The binder covers a patch of helix, strand and loop on a DUF1059 domain-containing protein from a Deltaproteobacteria bacterium, where hydrophobic side chains lie among charged and polar ones.

Target sequence: MMVKFLVSCRACQRPVMLTARISDPELAELREHLRTAHPAMRLPPSPGVEETLQYFRVEPESGLHEAA

Starting minibinder, 94 residues: MRELLRAVEEAKDRGLPRVREIARELGLELEVSIRIVYNPIFAVAEAFLRLRVYDPRERRTRYYLLWIFAEKPSPGAPPEVFMPLVPLSKPENQ

Backbone model:
């Protein structure tokens, strides 16, 4: 029973993935999104985890109905 | 900016003692390093807590990033805070 959350790009507001965790495969997918959808950002050759995550946000997907 | 940074700092102050207590209860050795930043482009405050967790029974070290961020869903709304845990395969990503 894994709680999933939605990871969205802050630059384009598009959802990128629904996942239960963010680890190396997910970070690679997030980096790929930035390279393909936002090439003007010109990421460094080896962006760090924090450097990558600053472009994304998460929100819980399962069961939470939070009025904004 | 100050309101968002305060929200992140308060979330860190609530979350870090719980992480330390859990590590103590499980017999794990915990080291924490903290980086707090504000991103003016996205109007978000973030705290990155890198956790180094050593399990002496397994003789194994695990690394995590506790990613705390705060942002306003609209200009007049109170900050919302999120705190996902990110497992890391390496102690430092360059």

All structures and binding outcomes here are computed, not measured. Each design mutates the template, meaning the best binder so far.

## Design 1: E46K

Binder Glu46 rests against target Gln54. True or false: E46K changes predicted binding very little.

Result: False; predicted binding deteriorates sharply. No reliable complex emerges. The reversed charge may be repelled by nearby target Arg10.

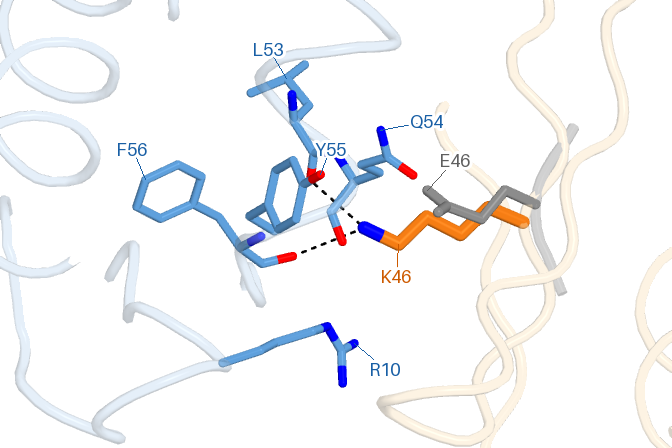
E46K near target Arg10 and Gln54, with the old side chain gray, the new one orange and target residues blue. Each close-up shows one of several predicted models, with close polar atoms joined by dashes; the text goes by what most predictions agree on, which may be fewer bonds.

## Design 2: P84I+V86K

Binder Pro84 touches target Val58, and binder Val86 touches target Ile22. How does P84I+V86K change affinity?

Result: It is predicted to lower it greatly. The binder's placement becomes uncertain. Burying lysine against a hydrophobic residue could be costly, but this pair cannot separate the two mutations.

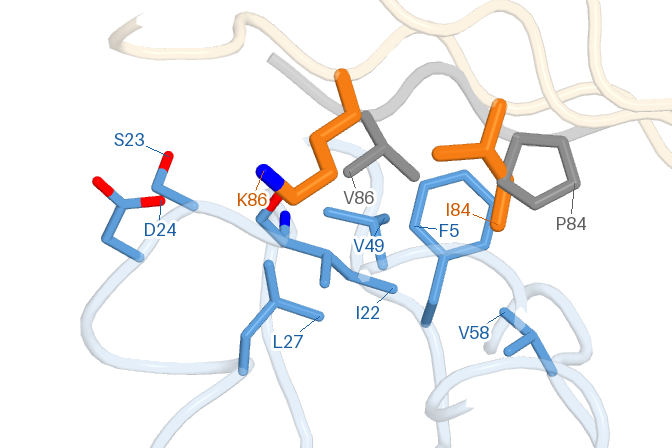
P84I+V86K near target Phe5, Ile22 and Val58.

## Design 3: R50P+F69H

Binder Arg50 forms a salt bridge with target Glu50, while binder Phe69 lies against target Arg57 and Val58. What is the expected effect of R50P+F69H?

Result: It is expected to diminish binding. No dependable pose is found. Proline removes a charge and may disrupt the strand, and histidine is less hydrophobic than phenylalanine; either could matter.

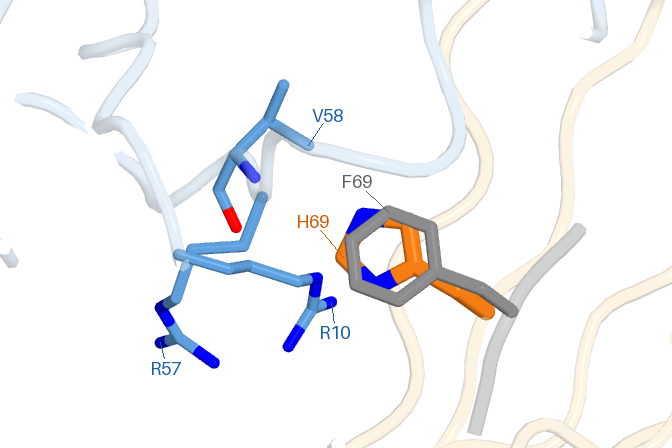
F69H near target Arg57 and Val58.

## Design 4: F69Y

F69Y adds a hydroxyl to the ring touching target Arg57 and Val58. Would binding suffer?

Result: Yes, predicted binding suffers. The tyrosine hydrogen-bonds to the backbone of target Val58, but binder Trp67 and Leu88 lose target Ile22 and Val49, respectively. Lost packing may outweigh the new bond.

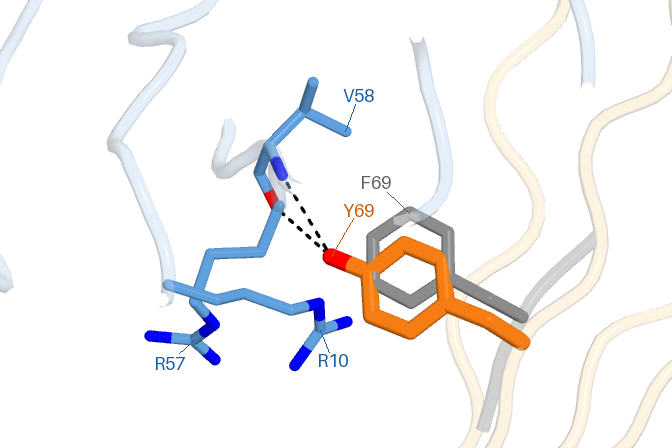
F69Y beside target Arg57 and Val58.

## Design 5: E71I+Q94E

Binder Glu71 forms a salt bridge with target Arg10; the binder's terminal Gln94 has no lasting contact. Is E71I+Q94E an improvement?

Result: No, a predicted regression. The complex is uncertain. Losing the salt bridge is a plausible cause, though neither mutation is tested alone.

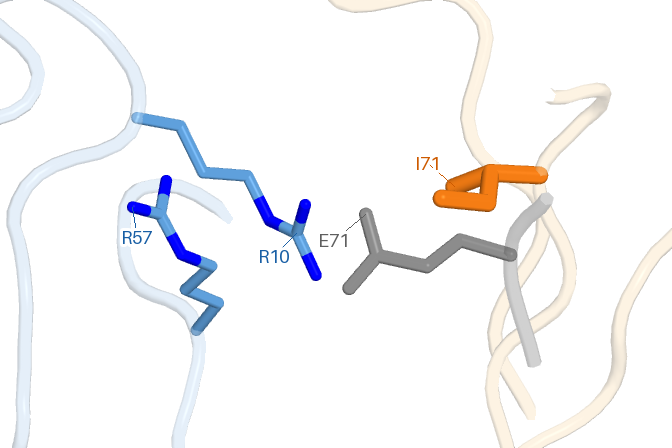
E71I near target Arg10 and Arg57.

## Design 6: P87F

Pro87, in the binder's fourth strand, only grazes target Arg21, Ile22 and Ser23. True or false: P87F changes predicted binding very little.

Result: False; predicted binding improves, and this becomes the template. The phenylalanine lies against target Arg21 and Ser23, and its backbone hydrogen-bonds to that of target Ile22. Binder Phe48 also gains target Leu53. Replacing proline frees a backbone NH, which probably helps the chains pair.

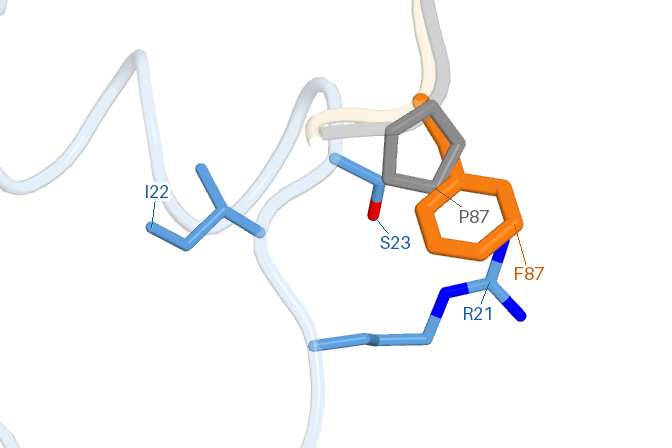
P87F beside target Arg21, Ile22 and Ser23.

## Design 7: P84I

Binder Pro84, on the same strand, touches target Val58. How does P84I alone change affinity?

Result: It is predicted to raise it, and the template takes on P84I. Isoleucine keeps that contact and reaches target Phe5, probably filling the hydrophobic patch better, although binder Trp67 loses target Arg57. This implicates V86K in design 2, albeit on a different template.

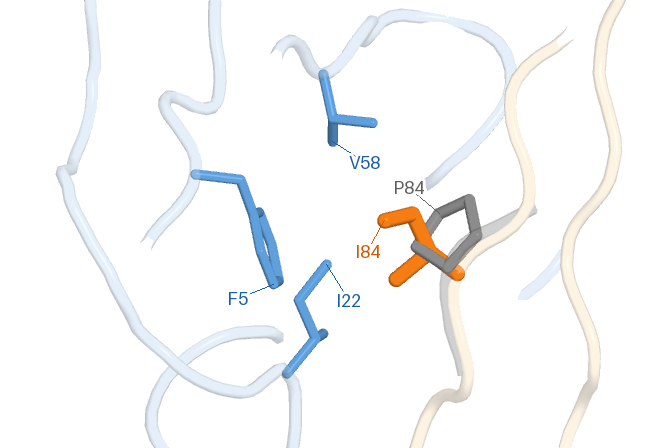
P84I beside target Phe5 and Val58.

## Design 8: F48W

Phe48, in the binder's second strand, sits against Glu50, Leu53 and Gln54 of a target helix. What effect is expected from F48W?

Result: Binding is expected to diminish greatly. Tryptophan loses target Gln54, and packing by binder Val44 and Trp67 erodes too. The larger ring may wedge the surfaces apart.

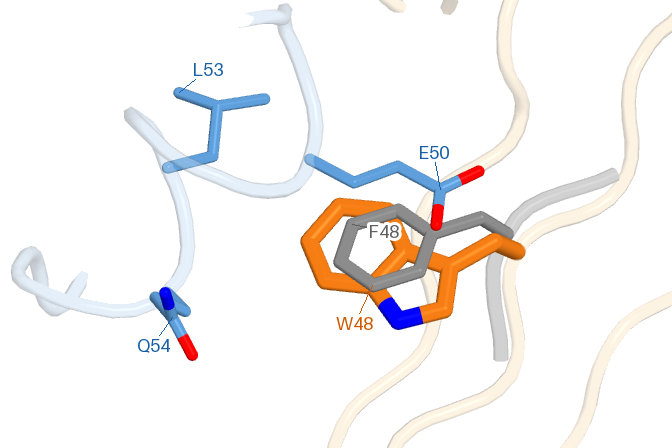
F48W beside target Glu50, Leu53 and Gln54.

## Design 9: F69Y

Binder Phe69 still touches target Arg57 and Val58. If F69Y is made on the current template, does binding suffer?

Result: No, predicted binding holds steady, and the template stays. The hydrogen bond to the backbone of target Val58 returns, now without lost packing. A mutation's cost apparently depends on its surroundings.

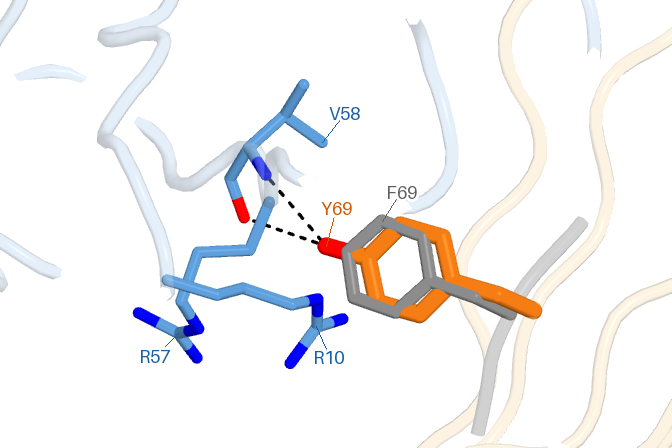
F69Y near target Arg10, Arg57 and Val58.

## Design 10: E46H+F69L

Binder Glu46 meets target Gln54, and binder Phe69 meets target Arg57 and Val58. Does E46H+F69L represent an improvement?

Result: Yes, a predicted improvement, and both mutations enter the template. Histidine keeps target Gln54, while leucine keeps only target Val58. Binder Asn39 gains a hydrogen bond to target Gln54, and binder Phe82 reaches target Pro60, though binder Trp67 and Leu88 each shed packing. The sheet may settle more comfortably, but neither mutation can be credited alone.

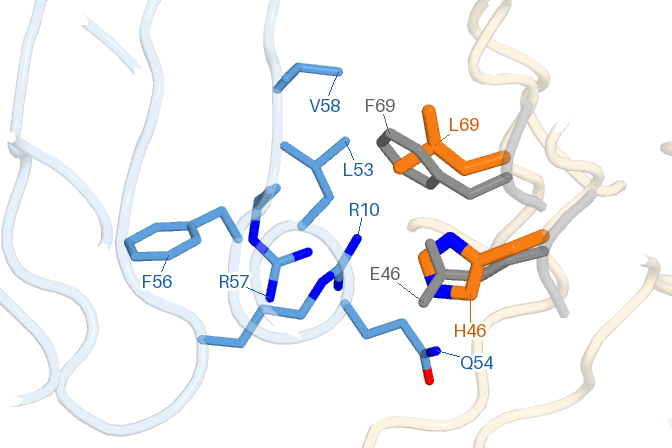
E46H+F69L near target Gln54, Arg57 and Val58.

## Design 11: F48I

Binder Phe48 spans target Glu50, Leu53 and Gln54. True or false: F48I changes predicted binding very little.

Result: False; predicted binding deteriorates severely. Isoleucine reaches only target Glu50, and binder His46 and Leu69 lose their partners. Together with F48W, this suggests a site suited to phenylalanine's size and shape.

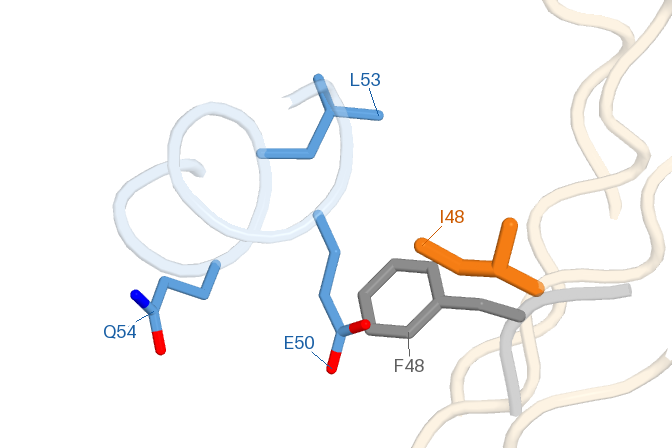
F48I beside target Glu50, Leu53 and Gln54.

## Design 12: I84A

Binder Ile84 nestles against target Phe5 and Val58. How does I84A change affinity?

Result: Predicted affinity falls steeply. Alanine loses target Phe5, the binder shifts, and other contacts with target Gln54 and Val58 disappear. Hydrophobic bulk here probably anchors the pose.

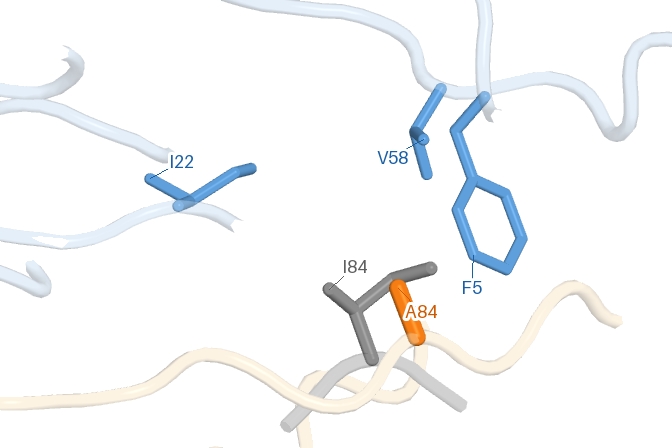
I84A near target Phe5 and Val58.

## Design 13: N39H

Asn39, in the binder's first strand, hydrogen-bonds to target Gln54. In brief, what should N39H do?

Result: It is expected to have little effect, and the template is unchanged. Histidine only brushes target Gln54, while binder Phe42 gains target Ala11. The hydrogen bond seems dispensable, or its loss is offset.

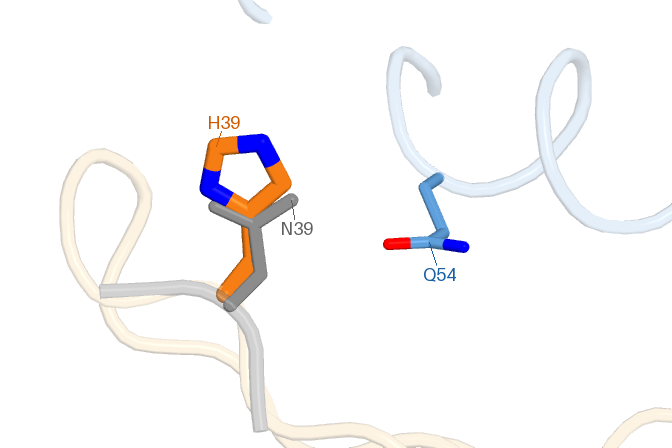
N39H near target Gln54.

## Design 14: E92D

Glu92, in the binder's tail, leans on target Val49. Would binding suffer with E92D?

Result: Yes, predicted binding suffers badly. Aspartate makes no stable contact, and binder Phe48 loses target Gln54, despite packing gains elsewhere. Since the charge is unchanged, reach may matter, but the contacts do not explain so large a drop.

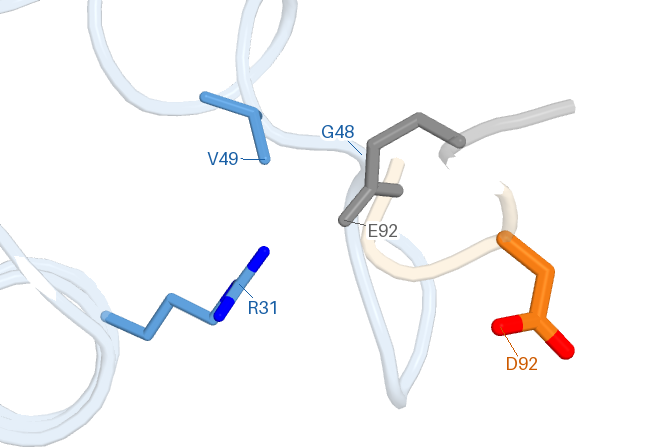
E92D near target Arg31, Gly48 and Val49.

## Design 15: F87Y

Binder Phe87 covers target Arg21 and Ser23 and shares a backbone hydrogen bond with target Ile22. Is F87Y an improvement?

Result: No; predicted binding is neither better nor worse, so phenylalanine stays. The same contacts persist, suggesting that the hydroxyl adds little.

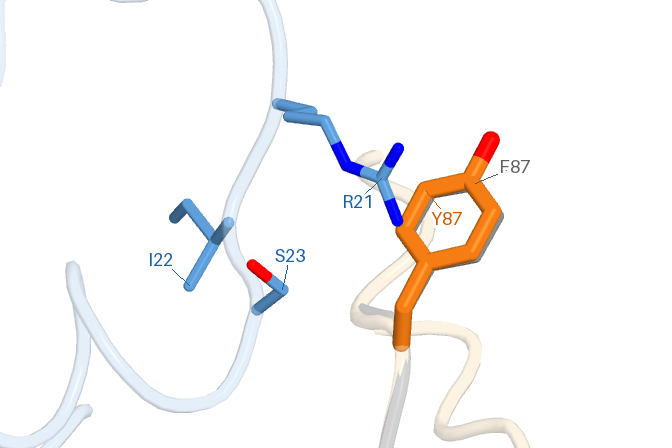
F87Y beside target Arg21, Ile22 and Ser23.

## Design 16: V86I

Binder Val86 touches target Ile22. True or false: V86I changes predicted binding very little.

Result: True in the model, and the template keeps valine. Isoleucine also reaches target Leu53, without evident benefit. Either branched hydrophobic residue seems to fit.

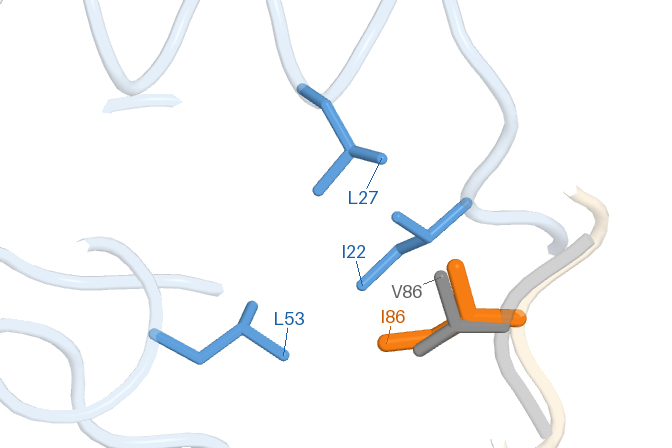
V86I near target Ile22, Leu27 and Leu53.

## Design 17: F82T

Binder Phe82 lies over target Val58 and Pro60. How does F82T change affinity?

Result: Predicted affinity is about unchanged, and the mutation is not kept. Threonine merely skims target Val58, which binder Leu69 loses, while binder Phe42 gains target Ala11. This ring apparently contributes little.

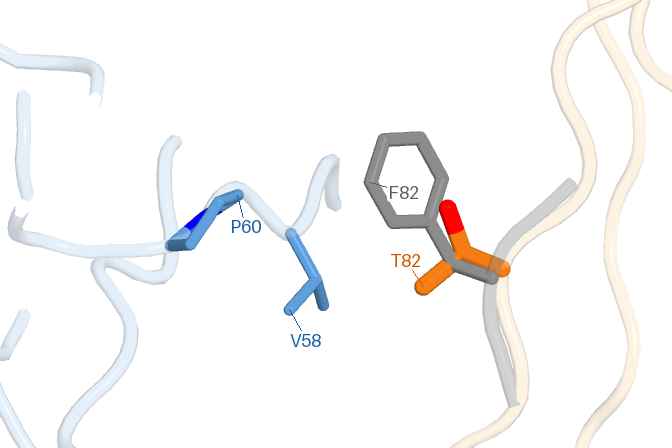
F82T near target Val58 and Pro60.

## What the predictions favor

The best binder is design 10, carrying E46H+F69L+P84I+F87 in place of the starting Glu46, Phe69, Pro84 and Pro87. It is predicted to bind far better than the start, with a confidently modelled interface.

Final sequence: MRELLRAVEEAKDRGLPRVREIARELGLELEVSIRIVYNPIFAVAHAFLRLRVYDPRERRTRYYLLWILAEKPSPGAPPEVFMILVFLSKPENQ

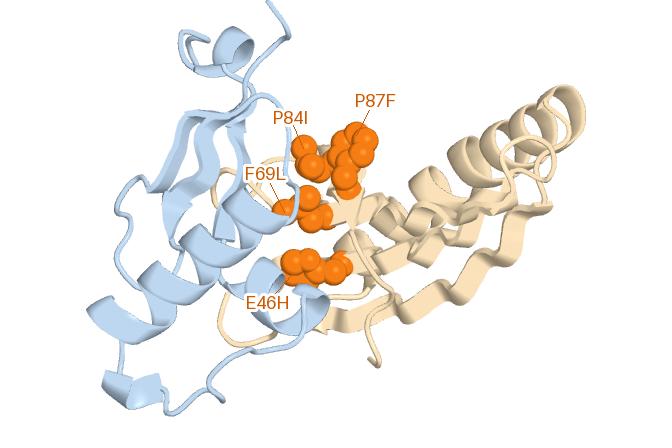
The final complex, with the target pale blue, the binder pale orange and mutated side chains as orange spheres.

The predictions favor a binder sheet with closely fitted hydrophobic side chains. Binder position 48 wants phenylalanine against the target helix around Leu53, and position 84 wants isoleucine's bulk against target Phe5 and Val58. Position 87 suits phenylalanine or tyrosine, with its backbone paired to target Ile22, and position 86 accepts valine or isoleucine. Binder His46 and Leu69 are favored as a pair. Binder Trp67 contacts target Leu53 and Val58, but is untested.

Around this core, the models favor keeping binder Glu92 and probably the salt bridges from binder Arg50 to target Glu50 and from binder Glu71 to target Arg10, though these are probed only in double mutants. Binder positions 39 and 82 appear more forgiving. The binder changes to avoid are lysine at 46 and probably 86, tryptophan or isoleucine at 48, shorter side chains at 84 or 92, and probably proline in the contacting strands.